# Nanobody substitutions at the surface of Cas4

The target was the CRISPR-associated exonuclease Cas4 from Thermofilaceae.

Target sequence: MSLYSLEELDLLPVVLLKEYAYCPRYAYFQFRVGGEYATPSMLVASELGAPDFEVPDGWEAYRSVYVKSRALGLHGFADAVLKRGGLVRVVEAKALTRVTRRSLFGRARHVLVQAVAYALLAEETLKATADAVIVLGSEGRVEVRVTPALRSYVVSLASSMRRSLASPEPPPRVQSWKCGYCYYRRLCRQLMP

Starting nanobody (the binder), numbered sequentially along the chain: QVQLVESGGGLVQAGGSLRLSCAASGLILSLYDLGWFRQAPGKEREFVAAINVFEITEYADSVKGRFTISRDNSKNTQYLQMNSLKPEDTAVYYCAADFFPRPWFGDDADYWGQGTQVTVSS

Folding the sequences together gives this model.
């Protein structure tokens, strides 16, 4: 049973969009089939107690911030949001992952998607402008400007995900490092491409 | 049903130019990293150019400075502008689309076109 409004029942969690960006079939199975802790993903809470980090002068920091957008159909808890006047910056913490700019624009693209999605949601929720996102790893701190190209990509991904999850057919198989230990690996193989 | 359809190939004299197009249907181009590959008779397919979802480009050394990859997401189409063509550019050119980032794009892709012949006369 959901404790949230009917409006929030239509929203998908940002975490699911992150998984979609890496493997559309995994997101599809998690949503349609369940099995790996299949509680409502619409209410995904971010990990509480994001690692300490220095807050820049003039910025205020808020942790575990609930953000949502009806236009994007997404919601979730950002690890932290930095605010200064009309500006916001989302902090996404990956405590066990080293991050670099190269990886965020490449193999770790799904992490960048997650951070930017929270930023877009924060704009609507907090009535502010997200100029950048900050990704914190076990090593590395990367600040990425929220450009029009990034905005467009994340918006298109969210729309694509919602359409895919509504389809009776799973999306095409995509090979990734997750296939070796994917919870749905047997189901995925049975469906073939 | 995803389809990638190349066009714009043909016969051209050395030093000339061609523009290849790759129109996509059944996929939203803006969600994919895109690329061009080519295969000459008796040779393995080789990478030519790529452009990712952030508009960042990469080129094979043999074509850098002569070829330009681009995309028009509103037309769901990618392009390869080929200038200063040489006889060694003669090949079947394939467009490709890949949902995952680049390292695996070069060896395999989610979708391939059927190819278009480019012949550069000596």
């Amino acid at each position: 049973m959901s404790l949230y409004s009917l409006e929030e029942l239509d929203l998908l969690p940002v975490v699911l969009l992150k998984e979609y960006a890496y493997c559309p079939r995994y997101a599809y199975f998690q949503f349609r089939v369940g099995g790996e802790y299949a509680t409502p993903s619409m209410l995904v809470a971010s990990e509480l107690g994001a690692p300490d980090f220095e807050v820049p002068d003039g910025w205020e920091a808020y942790r575990s911030v609930y953000v949502k957008s009806r236009a994007l159909g997404l919601h979730g808890f950002a690890d932290a949001v930095l605010k200064r006047g009309g500006l916001v910056r989302v902090v996404e913490a990956k405590a066990l992952t080293r991050v670099t700019r190269r990886s965020l624009f490449g193999r770790a693209r799904h992490v960048l998607v997650q951070a930017v999605a929270y930023a877009l949601l924060a704009e609507e929720t907090l009535k502010a402008t997200a100029d950048a996102v900050i990704v914190l790893g076990s090593e590395g701190r990367v600040e990425v400007r929220v450009t029009p190209a990034l905005r467009s990509y994340v918006v298109s991904l969210a729309s694509s995900m919602r359409r895919s999850l509504a389809s009776p057919e799973p999306p095409p198989r995509v090979q990734s490092w997750k296939c070796g230990y994917c919870y749905y690996r047997r189901l995925c193989r049975q469906l073939m491409p | 049903q995803v389809q990638l359809v190349e066009s714009g190939g043909g016969l051209v004299q050395a030093g000339g130019s061609l523009r290849l197009s790759c129109a996509a249907s059944g996929l939203i181009l803006s969600l994919y990293d895109l690329g061009w590959f080519r295969q000459a008779p008796g040779k393995e397919r080789e990478f030519v150019a790529a452009i990712n979802v952030f508009e960042i480009t990469e080129y094979a050394d043999s074509v850098k400075g002569r070829f330009t990859i681009s995309r028009d997401n509103s037309k769901n189409t990618q392009y390869l502008q080929m200038n200063s063509l040489k006889p060694e550019d003669t090949a079947v050119y394939y467009c490709a689309a890949d949902f995952f980032p680049r390292p695996w794009f070069g060896d395999d892709a989610d979708y391939w076109g059927q190819g278009t012949q480019v012949t550069v006369s000596s």

All structures and effects below came from computational prediction of the binding interface, and none was measured.

## CDR3 and CDR1 against the target's helices

After F99V, the binder was predicted to hold the target far more loosely than the template (the best design so far, here the starting nanobody). In CDR3, F99 had rested against target A21, P24 and L157. The mutant could not be placed reliably, so its contacts were unknown. Valine was plausibly too short to fill a nonpolar site suited to an aromatic ring.

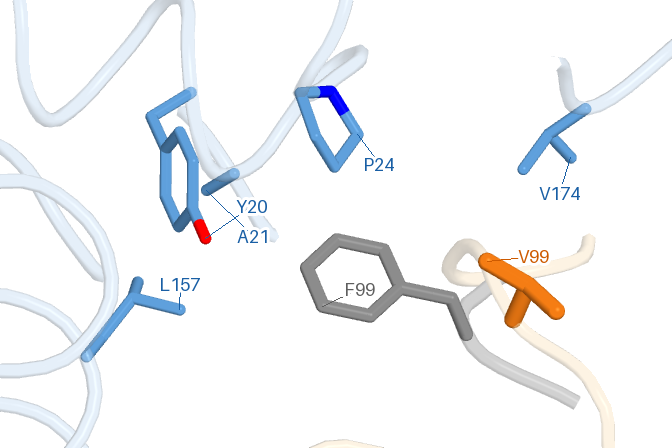
Binder F99V near target Y20, A21, P24, L157 and V174, with the old side chain gray, the new one orange and target residues blue. Each close-up shows one of several predicted models, with close polar atoms joined by dashes; the discussion ignores those that don't recur across predictions.

Following L31H + W104E, the complex showed essentially unchanged predicted binding, and the template was kept. In CDR1, L31 had lain against target Y153, S156 and L157. Histidine lost Y153 but kept the others and hydrogen-bonded to S156, perhaps an even trade. Binder position 104 had no persistent contact as either residue. Elsewhere, binder D110 reached target V174, while binder F99 left target L157.

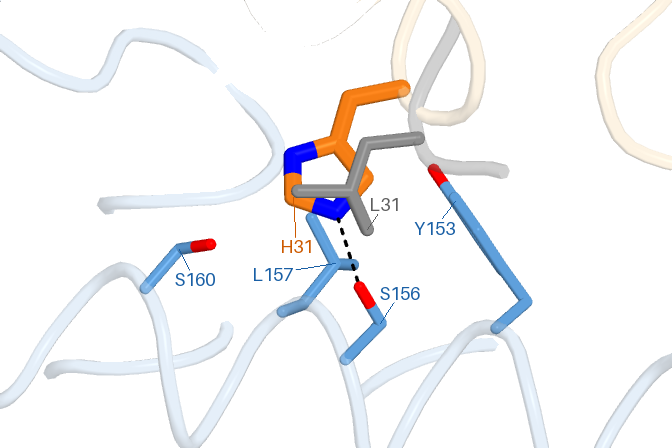
Binder L31H with target Y153, S156, L157 and S160.

F99Y + R102G raised predicted binding relative to the template, and both substitutions were carried forward. Tyrosine kept target A21 and P24, exchanged L157 for V174 and hydrogen-bonded to the Y20 backbone. Binder position 102 stayed clear of the target throughout. Binder D110 gained target V174 and a hydrogen bond to the Q175 backbone, and binder F100 reached target R107. Binder V53 and P101 lost target R109 and G106, respectively. A ring anchored by its hydroxyl offered a likely explanation, although glycine may also have let CDR3 settle differently.

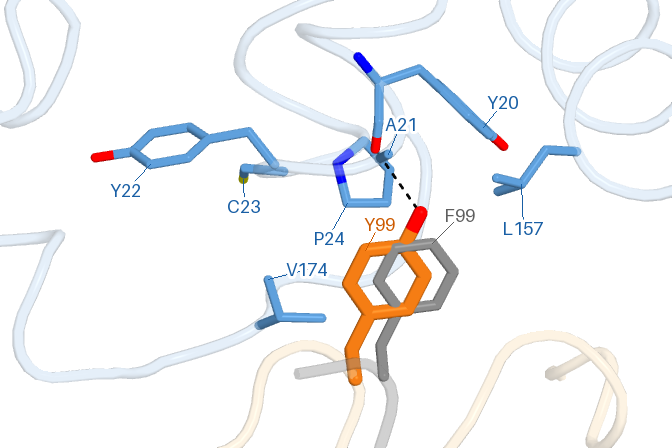
Binder F99Y with target Y20, A21, Y22, P24, L157 and V174.

On this prediction, L31I + I56E made binding stronger, and the mutant became the template. Isoleucine met the same target residues as leucine: Y153, S156 and L157. In CDR2, I56 had leaned against target F105, which glutamate only grazed. The contacts did not explain the gain, and neither substitution could be credited alone.

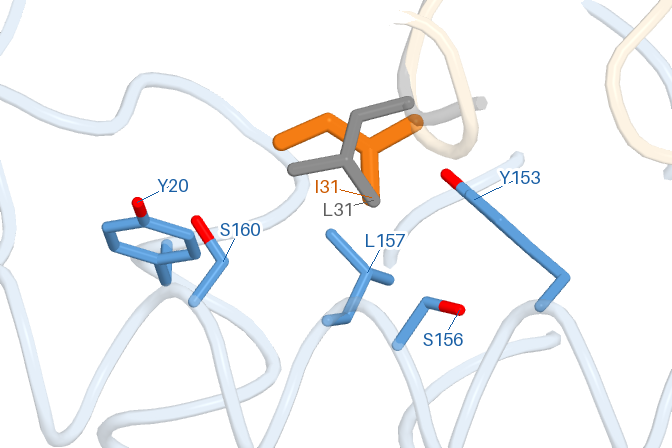
Binder L31I with target Y153, S156, L157 and S160.

## CDR2 and CDR3 around target R109

V53Y + P101F made the binder stick far less tightly in the model and was discarded. Binder V53 had contacted target R109 and Y153, and binder P101 had also lain against R109. No dependable binding geometry emerged for the mutant. Large rings may have crowded this region, but either substitution could have been responsible.

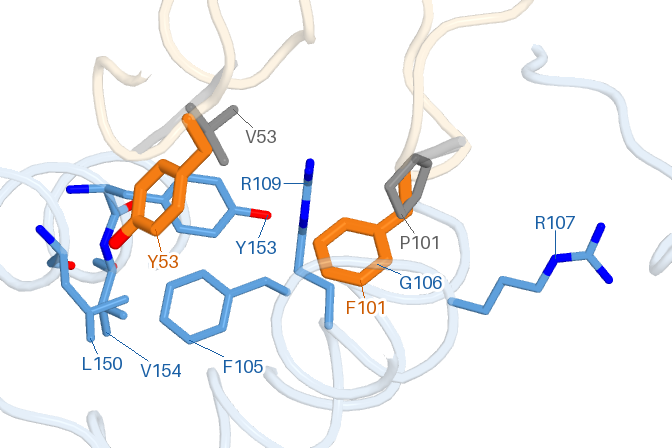
Binder V53Y + P101F laid onto the template's pose, near target F105, G106, R107, R109, L150 and Y153.

With Y99F + F100G introduced, the computed verdict for binding was impairment, and the template stood. Phenylalanine at binder position 99 retained target A21, P24 and V174 but lacked the hydroxyl that bonded to the Y20 backbone. In this template, binder F100 had met target V174, S176 and K178, whereas glycine merely brushed R109. Binder P101 gained target R107. The missing hydrogen bond, the missing side chain or both could have accounted for the decline.

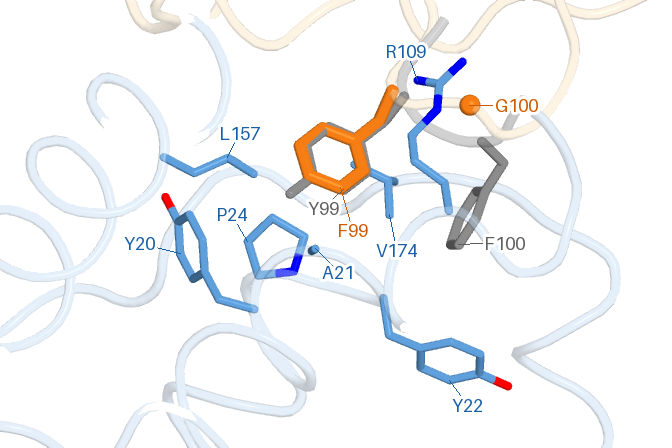
Binder Y99F + F100G with target Y20, A21, Y22, P24, R109 and V174.

After P101K, the binder was predicted to grip the target more tightly than the template, and lysine was carried forward. Proline had rested against target R109, while lysine instead hydrogen-bonded to the backbone of target Q175. Its long, flexible side chain was suited to reaching that loop. The gain belonged to this substitution, though it may have reflected release of proline's backbone constraint as much as the new bond.

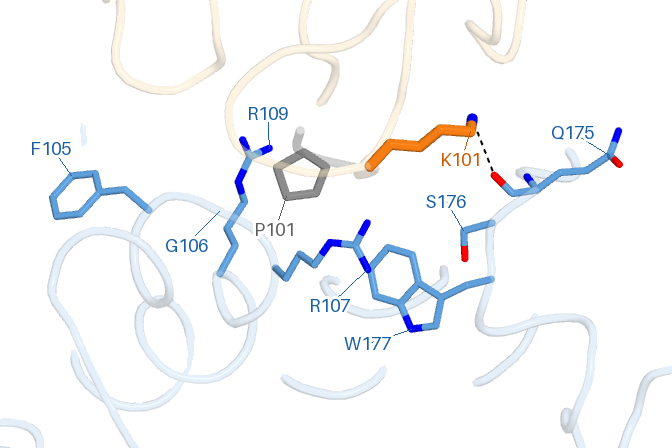
Binder P101K with target G106, R107, R109, Q175, S176 and W177.

## CDR1 and the surrounding contacts

Following I31T, the complex showed impaired predicted binding, so isoleucine was retained. Threonine still met target S156 and L157 but lost Y153. Both residues branch at the beta carbon, but threonine is smaller and more polar. It probably covered less of this helix face and, unlike the earlier histidine, formed no hydrogen bond in return.

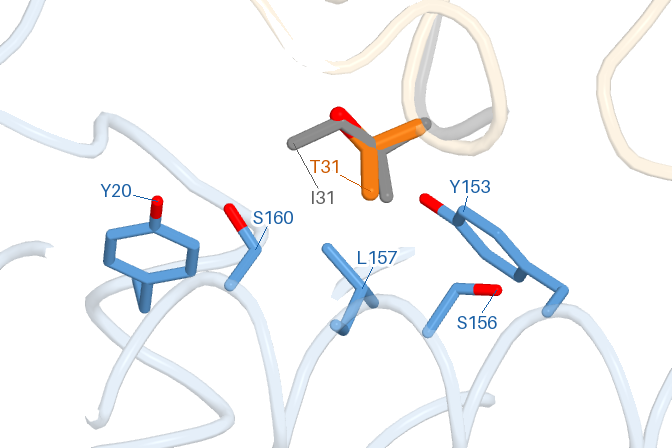
Binder I31T with target Y153, S156, L157 and S160.

G26L + E55Q lowered predicted binding relative to the template and was not adopted. Binder position 26 in CDR1 only skimmed target P172 as either residue, and position 55 in CDR2 stayed against target A149. Binder L27 gained target P172, but binder I28 lost target S160 and binder V53 lost target R109. These indirect shifts suggested a change in loop placement, which could not be assigned to either substitution.

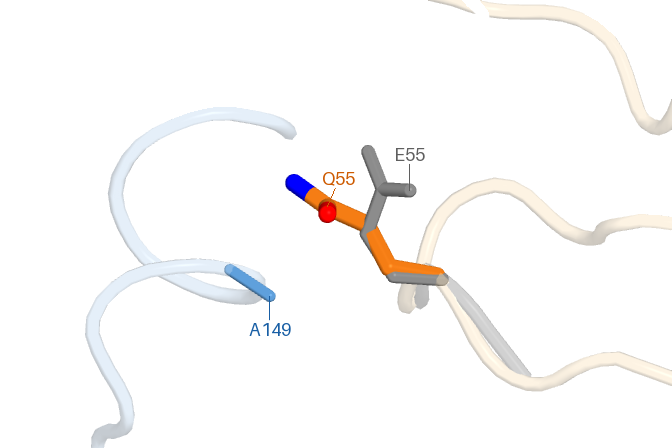
Binder E55Q beside target A149.

On this prediction, D33N + F100W made binding much weaker, and the template was kept. Binder D33 had formed a salt bridge with target R109, which neutral asparagine scarcely reached. Binder F100 in the current template had contacted target Y22, G106, R107 and R109. Tryptophan exchanged G106 for W177 and added a hydrogen bond to the Y22 backbone. Binder V53 and F54 lost target R109 and L112, respectively. Removing the arginine's charge partner was the likeliest cause, although the larger ring may also have displaced its neighbors.

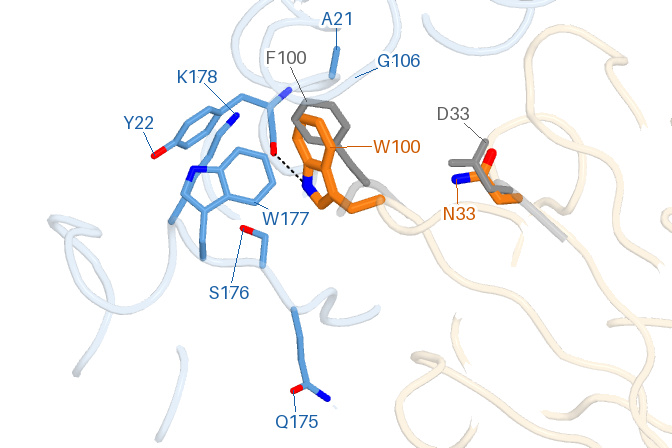
Binder D33N + F100W with target Y22, G106, Q175, S176, W177 and K178.

S30G made the binder stick less tightly in the model, and serine stayed. Both residues made only glancing contact with target Y153 and S156. The changes lay farther away: binder V2 lost target P172, and binder D110 lost target V174 and its bond to the Q175 backbone. Binder F100 gained a backbone hydrogen bond to target K178. Glycine may have loosened CDR1 and shifted the binder, since the local contacts offered no explanation.

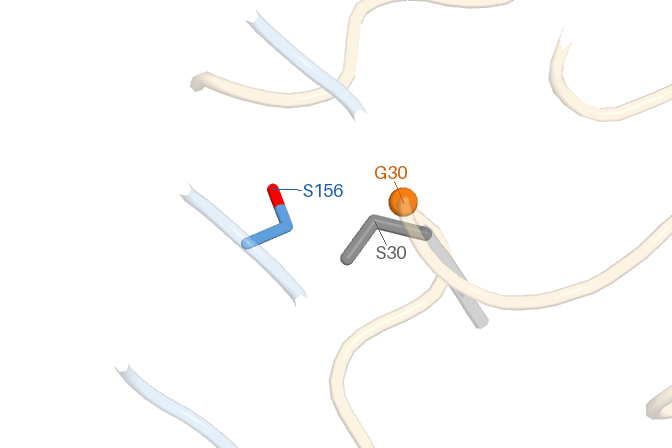
Binder S30G beside target S156.

With S30T + D110E introduced, the computed verdict for binding was severe impairment, and both were dropped. Threonine sat more fully against the target helix than serine had, at S152 and S156. In CDR3, glutamate gave up aspartate's contact with target V174 and its bond to the Q175 backbone, only grazing P172 and R173. Binder V2, I28 and Y99 also lost target P172, S160 and A21, respectively. Because the charge was conserved, the extra length at position 110 was a plausible cause, but an effect of threonine could not be excluded.

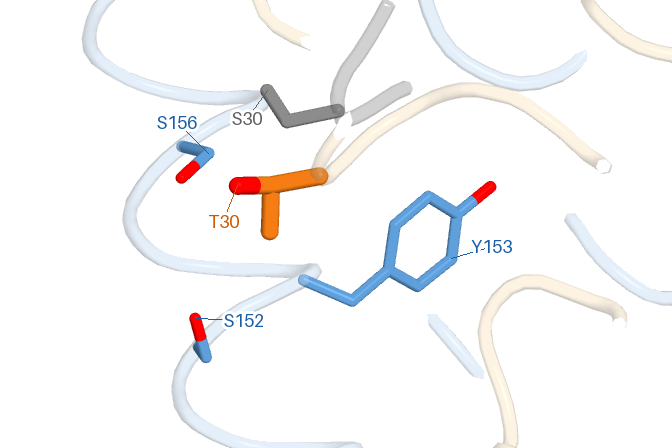
Binder S30T with target S152, Y153 and S156.

After L27I + Y32N, the binder was predicted to hold the target about as tightly as the template, which remained in place. Binder L27 had brushed target P172, and binder Y32 had brushed P172 and V174. Neither replacement kept a lasting contact. Binder Y111 also lost target P172, while binder F100 gained a backbone hydrogen bond to target K178. The marginal contacts of these CDR1 positions appeared to contribute little.

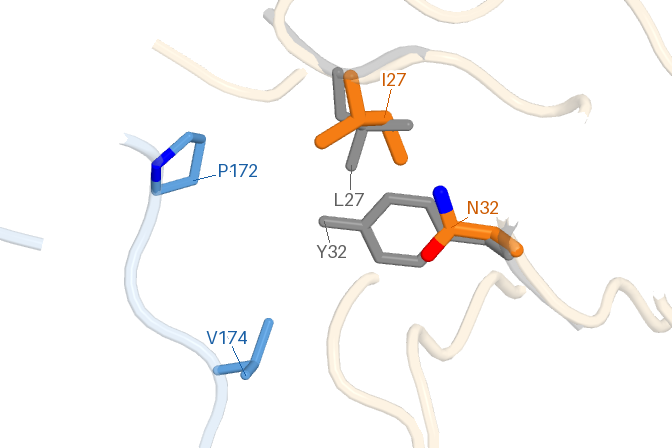
Binder L27I + Y32N near target P172 and V174.

## CDR3 beside target Y22 and G106–R109

Following F100N + K101S, the complex showed no clear change in predicted binding, and the template was retained. Asparagine kept target R109, lost Y22 and R107, and hydrogen-bonded to the backbone of G106, where phenylalanine had simply rested. Serine lost lysine's bond to target Q175, and binder I28 left target S160. The new bond may have offset these losses, or lysine's bond may have mattered less than the absence of proline.

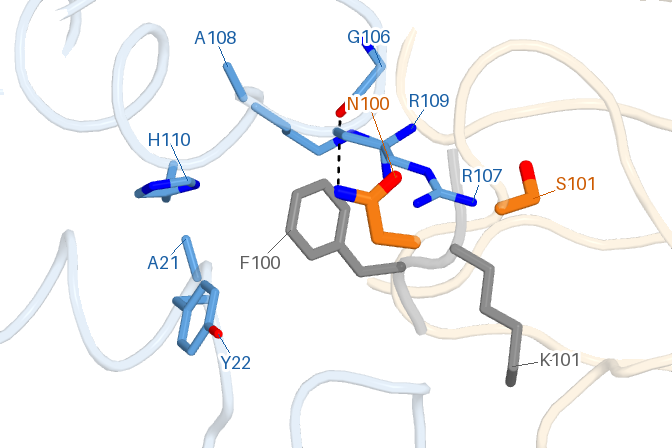
Binder F100N + K101S with target Y22, G106, R107, A108 and R109.

F100I left predicted binding level with the template and was not carried forward. Isoleucine kept target R109 and reached W177, giving up Y22, G106 and R107. Binder V53 lost target R109. Position 100 therefore did not appear to require an aromatic ring, perhaps because several target surfaces lay within reach.

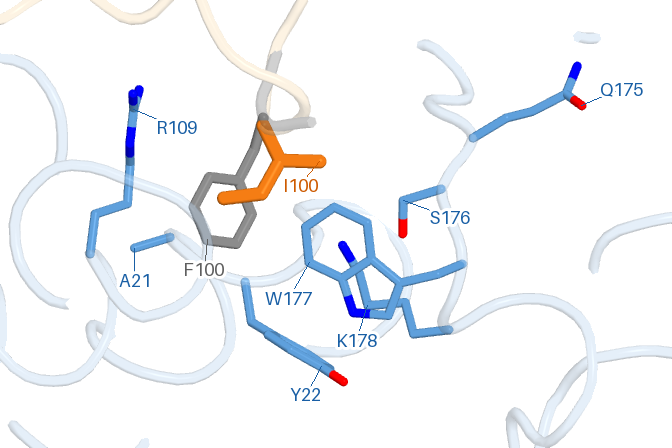
Binder F100I with target Y22, R109, S176, W177 and K178.

## The interface the predictions favored

The best design carried L31I + I56E + F99Y + P101K + R102G. It had a confidently modelled interface and was predicted to bind far better than the starting nanobody.

Final sequence: QVQLVESGGGLVQAGGSLRLSCAASGLILSIYDLGWFRQAPGKEREFVAAINVFEETEYADSVKGRFTISRDNSKNTQYLQMNSLKPEDTAVYYCAADYFKGPWFGDDADYWGQGTQVTVSS

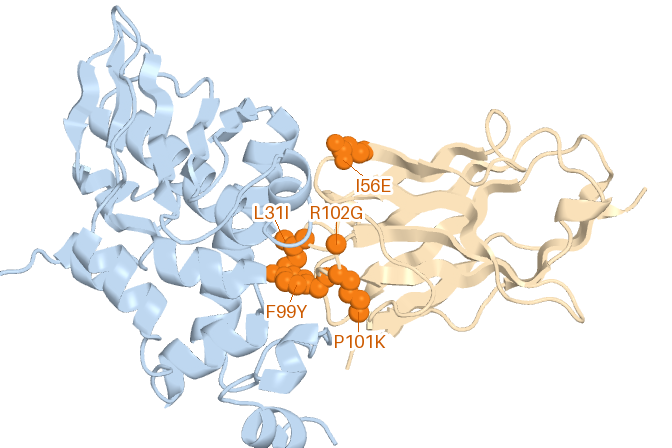
The final complex, with the target pale blue, the binder pale orange and side chains that differ from the start as orange spheres.

The predictions favored an aromatic ring at binder position 99 against target A21, P24 and V174, preferably tyrosine, which also bonded to the Y20 backbone. At position 31, they favored a sizeable hydrophobic side chain across target Y153, S156 and L157. Binder V53 and F54 covered target R109 and Y153, with F54, which was never varied, extending to F105, L112 and L150.

The favored polar residues were aspartate at binder position 33, opposite target R109, and aspartate at 110 and lysine at 101, both bonded to the target Q175 backbone. Support for the aspartates came only from paired substitutions. Binder position 100 accepted isoleucine, and positions 27 and 32 tolerated change together.

Taken singly, the predictions argued against valine at binder position 99, threonine at 31, glycine at 30 and a return to proline at 101. They also disfavored the pairs V53Y + P101F, D33N + F100W, S30T + D110E, Y99F + F100G and G26L + E55Q, without establishing which member of each was responsible.